A methionine lies among valines and an isoleucine on the β-sheet of this single-stranded DNA-binding protein from Alphaproteobacteria, forming a nonpolar patch with charged residues around its rim. The binder set against it is an 87-residue miniprotein. All structures and binding effects described here are computed, and however reasonable they look, none has been measured.

Target sequence: MQNVVFVGRLAADPQVTDDFGKAVFRLLENRGRDADGADRVVGVNCVSWAKGLNEKVIAPGLASGCEVMAIGAFVDNLYEAREGGQRAAKELVIRSLTVLDWASERSAGVPAAQAA

Starting binder: DLSREELLRAVARLFNTEVSPETYDRRGRGRYDPGSNIVEFVGDGDPSPFAMIIFFAMFLLSDEDISPDQLRIARKILRVLLRAANQ

In silico complex, binder last:
Amino acid sequence: MQNVVFVGRLAADPQVTDDFGKAVFRLLENRGRDADGADRVVGVNCVSWAKGLNEKVIAPGLASGCEVMAIGAFVDNLYEAREGGQRAAKELVIRSLTVLDWASERSAGVPAAQAA
Amino acid sequence: DLSREELLRAVARLFNTEVSPETYDRRGRGRYDPGSNIVEFVGDGDPSPFAMIIFFAMFLLSDEDISPDQLRIARKILRVLLRAANQ
Repeated sequence: MQNVVFVGRLAADPQVTDDFGKAVFRLLENRGRDADGADRVVGVNCVSWAKGLNEKVIAPGLASGCEVMAIGAFVDNLYEAREGGQRAAKELVIRSLTVLDWASERSAGVPAAQAA
Repeated sequence: DLSREELLRAVARLFNTEVSPETYDRRGRGRYDPGSNIVEFVGDGDPSPFAMIIFFAMFLLSDEDISPDQLRIARKILRVLLRAANQ
């Protein structure tokens, strides 16, 4: 059994189907600089098949730049490449999503917590 | 601002009320990939999502050399855990 935890920010607004049956989004995490001084960015493609989560959390609450903690499992999504041959893309199938930064908090300019 | 040790103590308190010591020891502290923010749990059973969040927070906070960004994330996680525990 696989349980993956990934913390990152949405690369763009999530794409949610009209019936809320599917939501897709990409999470990015900047790991600082590598040994060569270039920024190291790690990305994960996420999918949610949970209508309740999609309708009540993802669609109304998330947008580009929101920070979330995703828990799920990777699956290979097989597809036919345009040049021929079978290829696989890994997707993180969401079991649990914890919102660390809501879109409303980002757009309202809510400051980071301050020392008293 | 709570220190790393204060945050760890707070998360450990939640562990003791929400996750059994046997489950914690059996599952270990997880596996952290330093090239990414991915943690895998290895063990005999399926942890609840709440338990996995607690394990991840403890994993981050157990590192005395925790980065400022990881500490920021851990603070946000604790806020979420406390809200969930109070419901």

In the starting model, the binder's strand pairs with the target backbone at Val5. Its second helix lays Met52, Ile53 and Phe56 across target Asn3, Val5, Val7, Met69 and Ile71, while its third helix reaches target Glu67, Leu100 and Asp101. Each variant is built on the best design so far, called the working design, and is compared with it. Edits always refer to the binder.

G35L+E40M+R72Q+I77Q is predicted to bind far more weakly, and no reliable pose emerges. Binder Arg72 gives up the charge behind its salt bridge to target Glu67, and a polar glutamine replaces Ile77 against target Met69. Either could be costly. Positions 35 and 40 only graze the target beforehand.

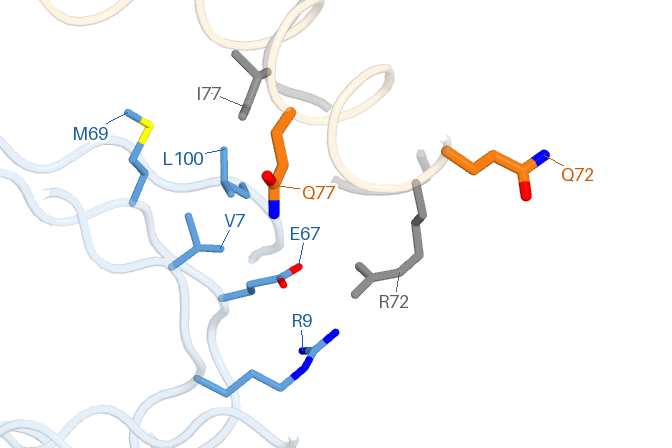
I77Q and R72Q near target Arg9, Glu67 and Met69, with old side chains in gray, new ones in orange and target residues in blue. The close-ups each come from a single predicted structure, whose polar contacts are dashed; the text counts only contacts that most of the models share.

With G35T+S36D+I73L+K76L, predicted affinity is much lower and the binder's placement becomes uncertain. In the working design, its Lys76 pairs with target Glu67 and Asp101 and rests on Leu100. Leucine could supply the packing but neither salt bridge. The variant also reshapes binder residue 73 over target Val7 and alters the loop beside target Arg31, so the cause is unresolved.

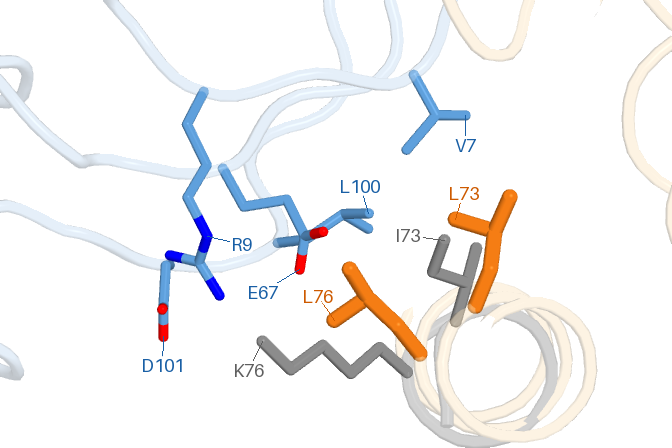
K76L and I73L, overlaid on the earlier pose, with target Val7, Glu67, Leu100 and Asp101.

Y32D+P47R+M52R+I73F is expected to hurt badly and yields no dependable complex. Binder Met52 lies against target Asn3 and Ile71, where arginine would bring a charge to a partly nonpolar surface. A phenylalanine at 73 may also crowd target Val7. The two edited loop residues have no lasting contact to lose.

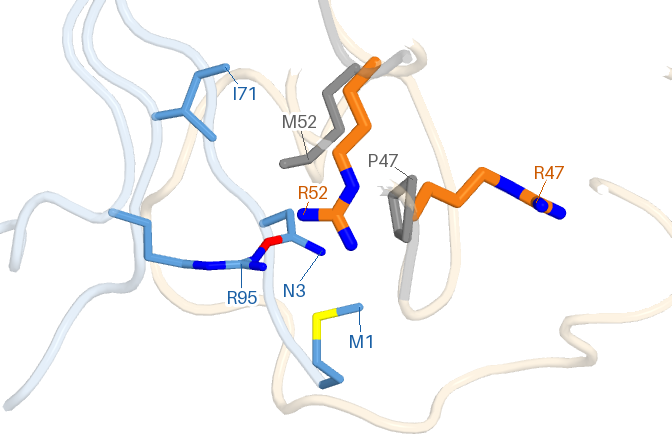
M52R and P47R, overlaid on the earlier pose, near target Asn3, Ile71 and Arg95.

F15Y+D33E+D46E is predicted to bind more tightly and becomes the working design. Binder Glu33 forms a salt bridge with target Arg31, and Glu46 forms one with target Arg95, whereas Asp46 rested on target Met1. The extra methylene plausibly brings each carboxylate within reach, although neither edit is tested alone. Tyr15 stays clear of the target. Binder Asn37 also gains backbone hydrogen bonds to target Val7 and Glu29, while binder Pro49 and Phe56 slip off target Ser96 and Met69, respectively.

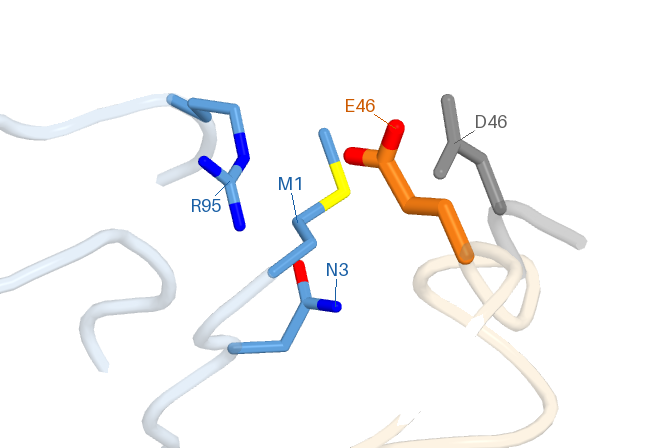
D46E beside target Met1, Asn3 and Arg95.

F56D alone lowers predicted affinity sharply, leaving no credible pose. The binder's phenyl ring covers target Val5 and Val7. Aspartate removes that cover and offers a charge to side chains that cannot compensate for its lost hydration, which probably explains the result.

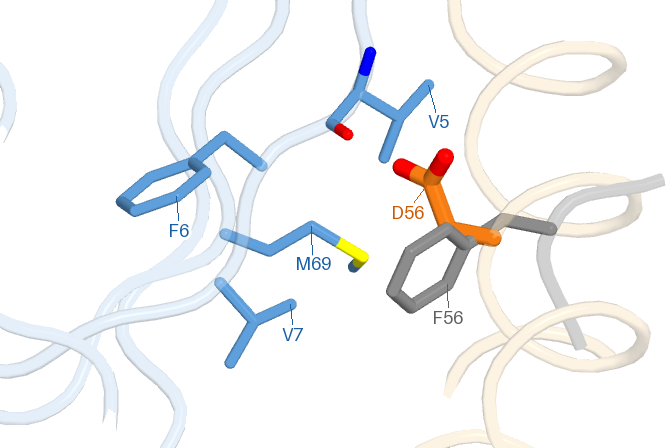
F56D, overlaid on the earlier pose, with target Val5, Val7 and Met69.

For I38E+F41M+K76E, the prediction is much weaker binding, with no settled placement. Binder Ile38 sits against target Val4, Phe6 and Phe74, poor surroundings for a carboxylate. K76E reverses a charge facing target Glu67 and Asp101, and F41M removes a ring from target Asn3 and Val5. Any of these could contribute.

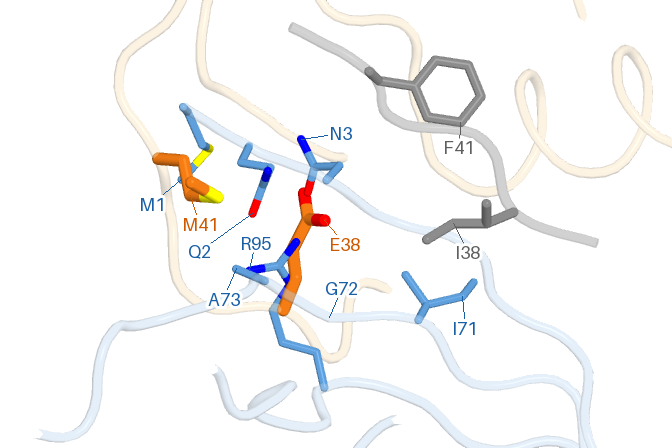
I38E and F41M, overlaid on the earlier pose, with target Gln2, Asn3 and Ile71.

I38L+V39A+E40R+V80A is also expected to hurt greatly, and the model cannot place the binder with confidence. Binder Val39 pairs with target Val5 through its backbone. Alanine could make the same bond but favors a strand less. V80A trims the contact with target Thr98, and the effects of changing positions 38 and 40 cannot be separated from these.

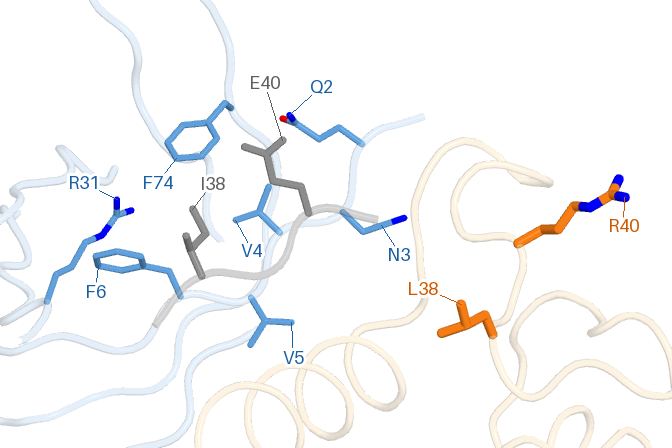
I38L and E40R, overlaid on the earlier pose, near target Gln2, Val4, Phe6 and Phe74.

Predicted affinity is lower for N37G+I38G+V42I, and the binder shifts. Its Asn37 no longer holds target Val7 and Glu29, and residue 38 leaves target Val4, Phe6 and Phe74. The unedited Val39 and Phe41 lose their backbone pairing too, suggesting that adjacent glycines loosen the whole strand. New packing on target Arg95, Ser96 and Met69 does not make up for it.

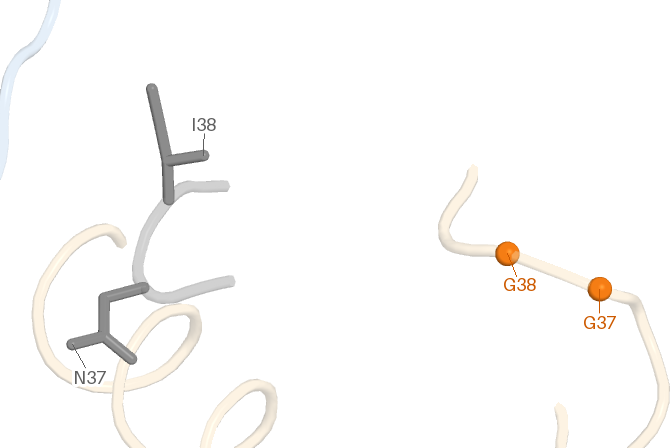
N37G and I38G, with the earlier binder overlaid on the new pose and no target residue near enough to draw.

E46D+P47Y+F56Q+I73V is predicted to bind much more weakly and has no trustworthy pose. Glutamine is uncharged, yet still a polar substitute for binder Phe56 over target Val5 and Val7. The variant also shortens the acid that reaches target Arg95 and the side chain at 73 that touches target Val7.

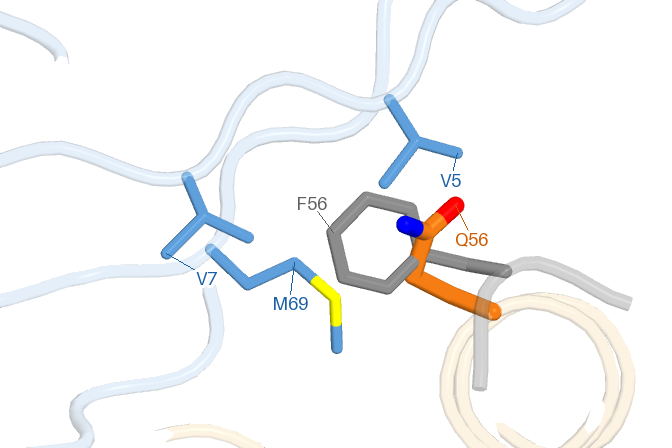
F56Q with target Val5, Val7 and Met69.

F41M+P49L+K76I brings a large drop in predicted affinity, and the arrangement of the complex is left in doubt. The binder loses its ring at 41 and the lysine that pairs with target Glu67 and Asp101. Its Pro49 only brushes target Ile71, and this combination cannot show what leucine does there.

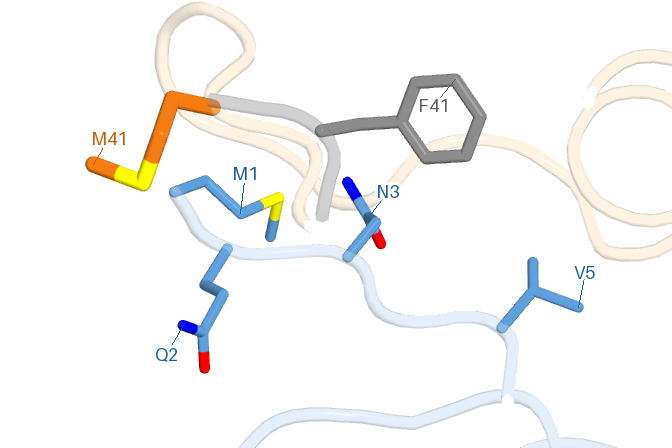
F41M, overlaid on the earlier pose, near target Gln2, Asn3 and Val5.

E33A+F56L+R72H is expected to hurt severely, again without a reliable pose. Alanine cannot pair with target Arg31, and a mostly neutral histidine is a poor partner for target Glu67. Leucine keeps binder position 56 nonpolar but may cover the target's valines less fully than phenylalanine.

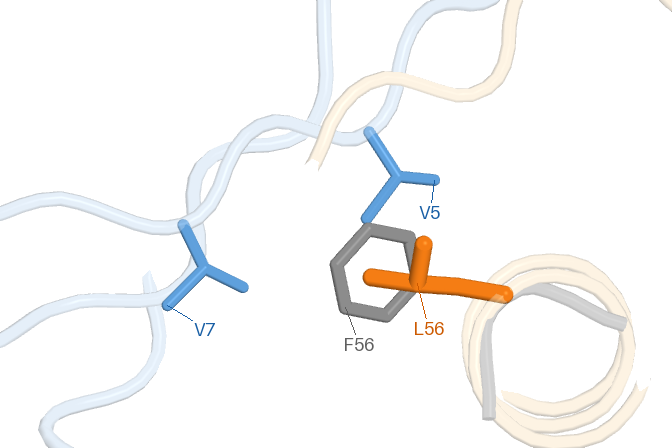
F56L beside target Val5 and Val7.

P49L by itself is expected to help and is carried forward. Where proline just reaches target Ile71, leucine packs against Ile71, Arg95 and Ser96, apparently filling spare room at the start of the binder's second helix. Binder Lys76 also gains a hydrogen bond to the backbone of target Leu100. The earlier loss with F41M+P49L+K76I therefore probably stems from the other two edits.

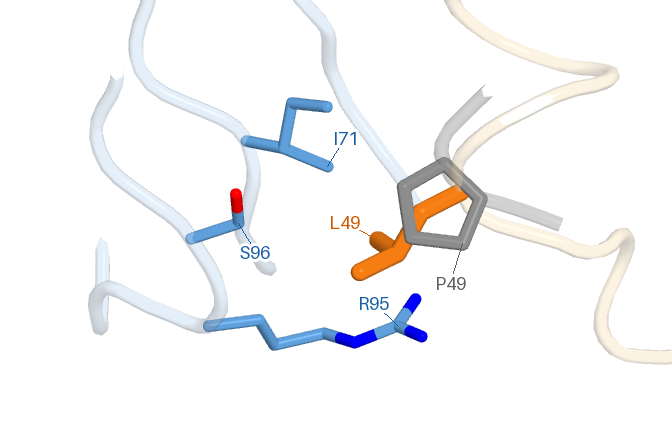
P49L with target Ile71, Arg95 and Ser96.

N37S+M52I+F56W gives far lower predicted affinity and no convincing placement. Serine offers less surface than binder Asn37 to target Val7 and Glu29, and isoleucine adds a branch at 52, beside target Ile71. Tryptophan keeps position 56 aromatic but may be too large for its seat on the target's valines.

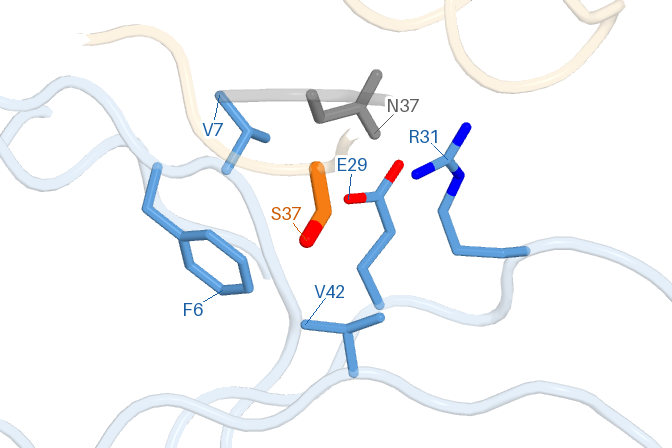
N37S near target Val7, Glu29 and Arg31.

G45N+M52I+I53K is predicted to bind more weakly, although the helical contacts survive. Binder Ile52 still meets target Asn3 and Ile71, while Lys53 retains target Met69 and Ile71 and adds a hydrogen bond to Thr98. That bond may not repay the cost of a charge beside nonpolar residues. Elsewhere, binder Asn37 loses its backbone bonds and Ile38 leaves target Phe74, for reasons the contacts do not reveal.

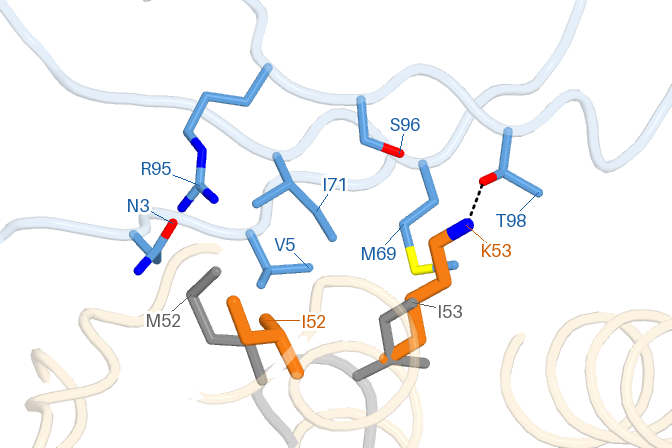
M52I and I53K with target Asn3, Met69, Ile71 and Thr98.

Predicted affinity is higher for I38L+E40V+S48E+I77V, which becomes the working design. Binder Val40 gives up glutamate's hydrogen bond to target Gln2 but packs on both Gln2 and Val4, and its branched side chain suits a strand. Leu38 keeps target Val4 and Phe6 while losing Phe74, Val77 still meets target Met69, and Glu48 makes no persistent contact. Val40 is a plausible source of the gain, though it is not isolated. Leucine at 38, seen earlier in different company, is evidently tolerated.

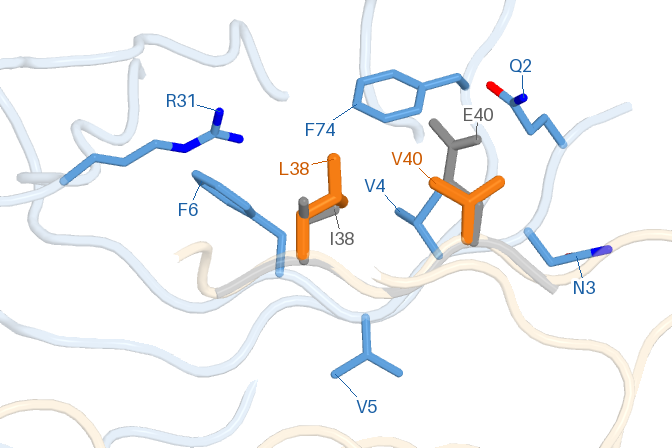
I38L and E40V with target Gln2, Val4, Phe6 and Phe74.

V39I+V40A+F41W+G45A is expected to hurt. Binder Ile39 and Trp41 preserve the backbone pairing, and the tryptophan reaches target Val5, but Ala40 only skims the surface that valine covered. Binder Asn37 now bonds to target Val7 through its side chain instead of its backbone, and Lys76 loses its bond to target Leu100. These losses may outweigh the added packing.

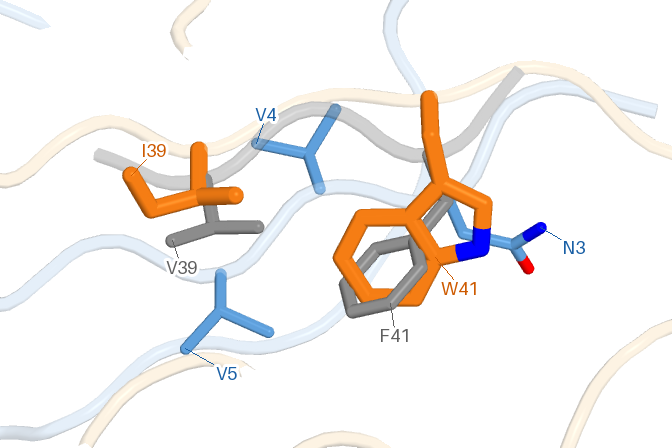
F41W and V39I beside target Asn3, Val4 and Val5.

S36L+L38V+F56I+I73L is predicted to bind far more weakly, with no well-defined pose. Every new side chain is nonpolar, so greasiness alone is not enough. The binder presents smaller residues to target Val4 and Phe6 at 38 and to Val5 and Val7 at 56, while changing its shape beside target Arg31 and Val7 at 36 and 73.

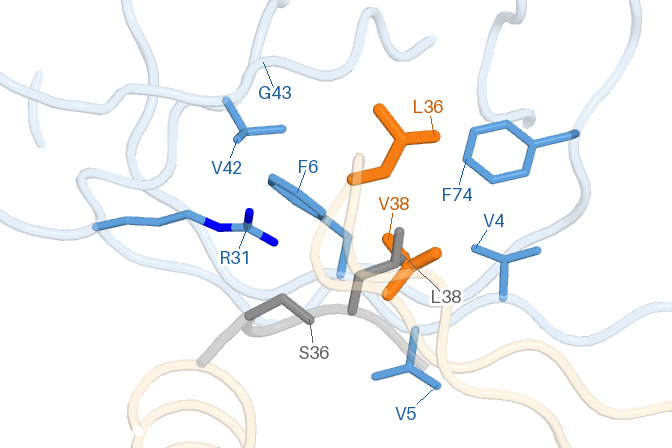
L38V and S36L near target Val4, Phe6 and Arg31.

G30I+V42K+D44E lowers predicted affinity steeply, though none of the replaced residues holds the target steadily. The pose shifts, and binder Lys42 only grazes target Met1 and Asn3. New hydrogen bonds form, including ones to target Met1 and Ser96, but binder Leu38 leaves target Val4, and Leu49 leaves target Ile71 and Ser96. A change in loop shape may be responsible, although the contacts do not establish this.

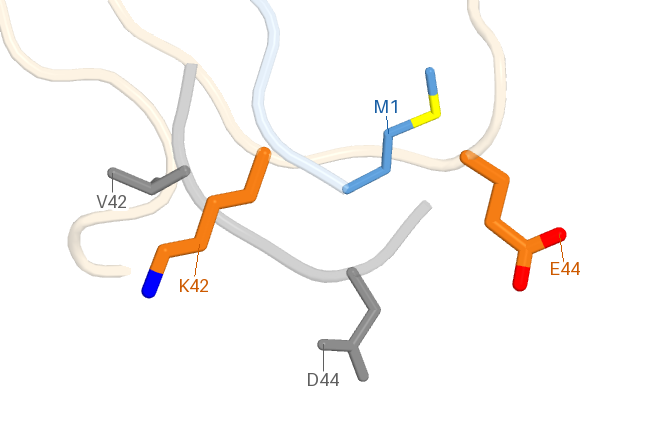
V42K and D44E near target Met1.

The best design overall carries F15Y+D33E+I38L+E40V+D46E+S48E+P49L+I77V. Its interface is modelled with confidence, and it is predicted to bind far more tightly than the starting binder.

Final binder: DLSREELLRAVARLYNTEVSPETYDRRGRGRYEPGSNLVVFVGDGEPELFAMIIFFAMFLLSDEDISPDQLRIARKVLRVLLRAANQ

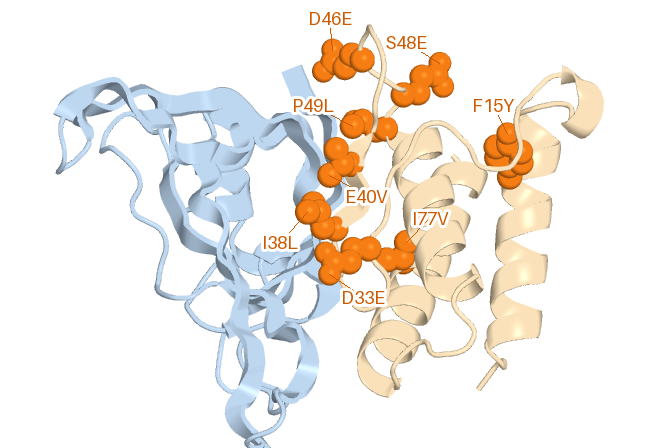
The final complex, with the target in pale blue, the binder in pale orange and side chains that differ from the start as orange spheres.

The predictions favor a binder that extends the target's sheet and covers its nonpolar face. Binder residues 37, 39 and 41 pair by their backbones with target Val7, Val5 and Asn3, while leucine at 38 and valine at 40 pack around target Val4. On the helices, Phe56 covers target Val5 and Val7, and Leu49 fills the space by target Ile71, Arg95 and Ser96. These two positions have the firmest evidence, because each is edited alone. Nonpolar side chains at binder positions 52, 53, 73, 77 and 80 complete the cover over target Ile71, Met69, Val7 and Thr98.

At the rim, the models favor complementary charges with enough reach: binder glutamates at 33 and 46 for target Arg31 and Arg95, and binder Arg72 and Lys76 for target Glu67 and Asp101. They argue against charges on the nonpolar patch, glycine or alanine along the pairing strand, and removal of the binder's salt-bridging residues, though most of this evidence comes from combined edits. Every variant that replaces binder Phe56, even with another nonpolar residue, is predicted to bind far more weakly.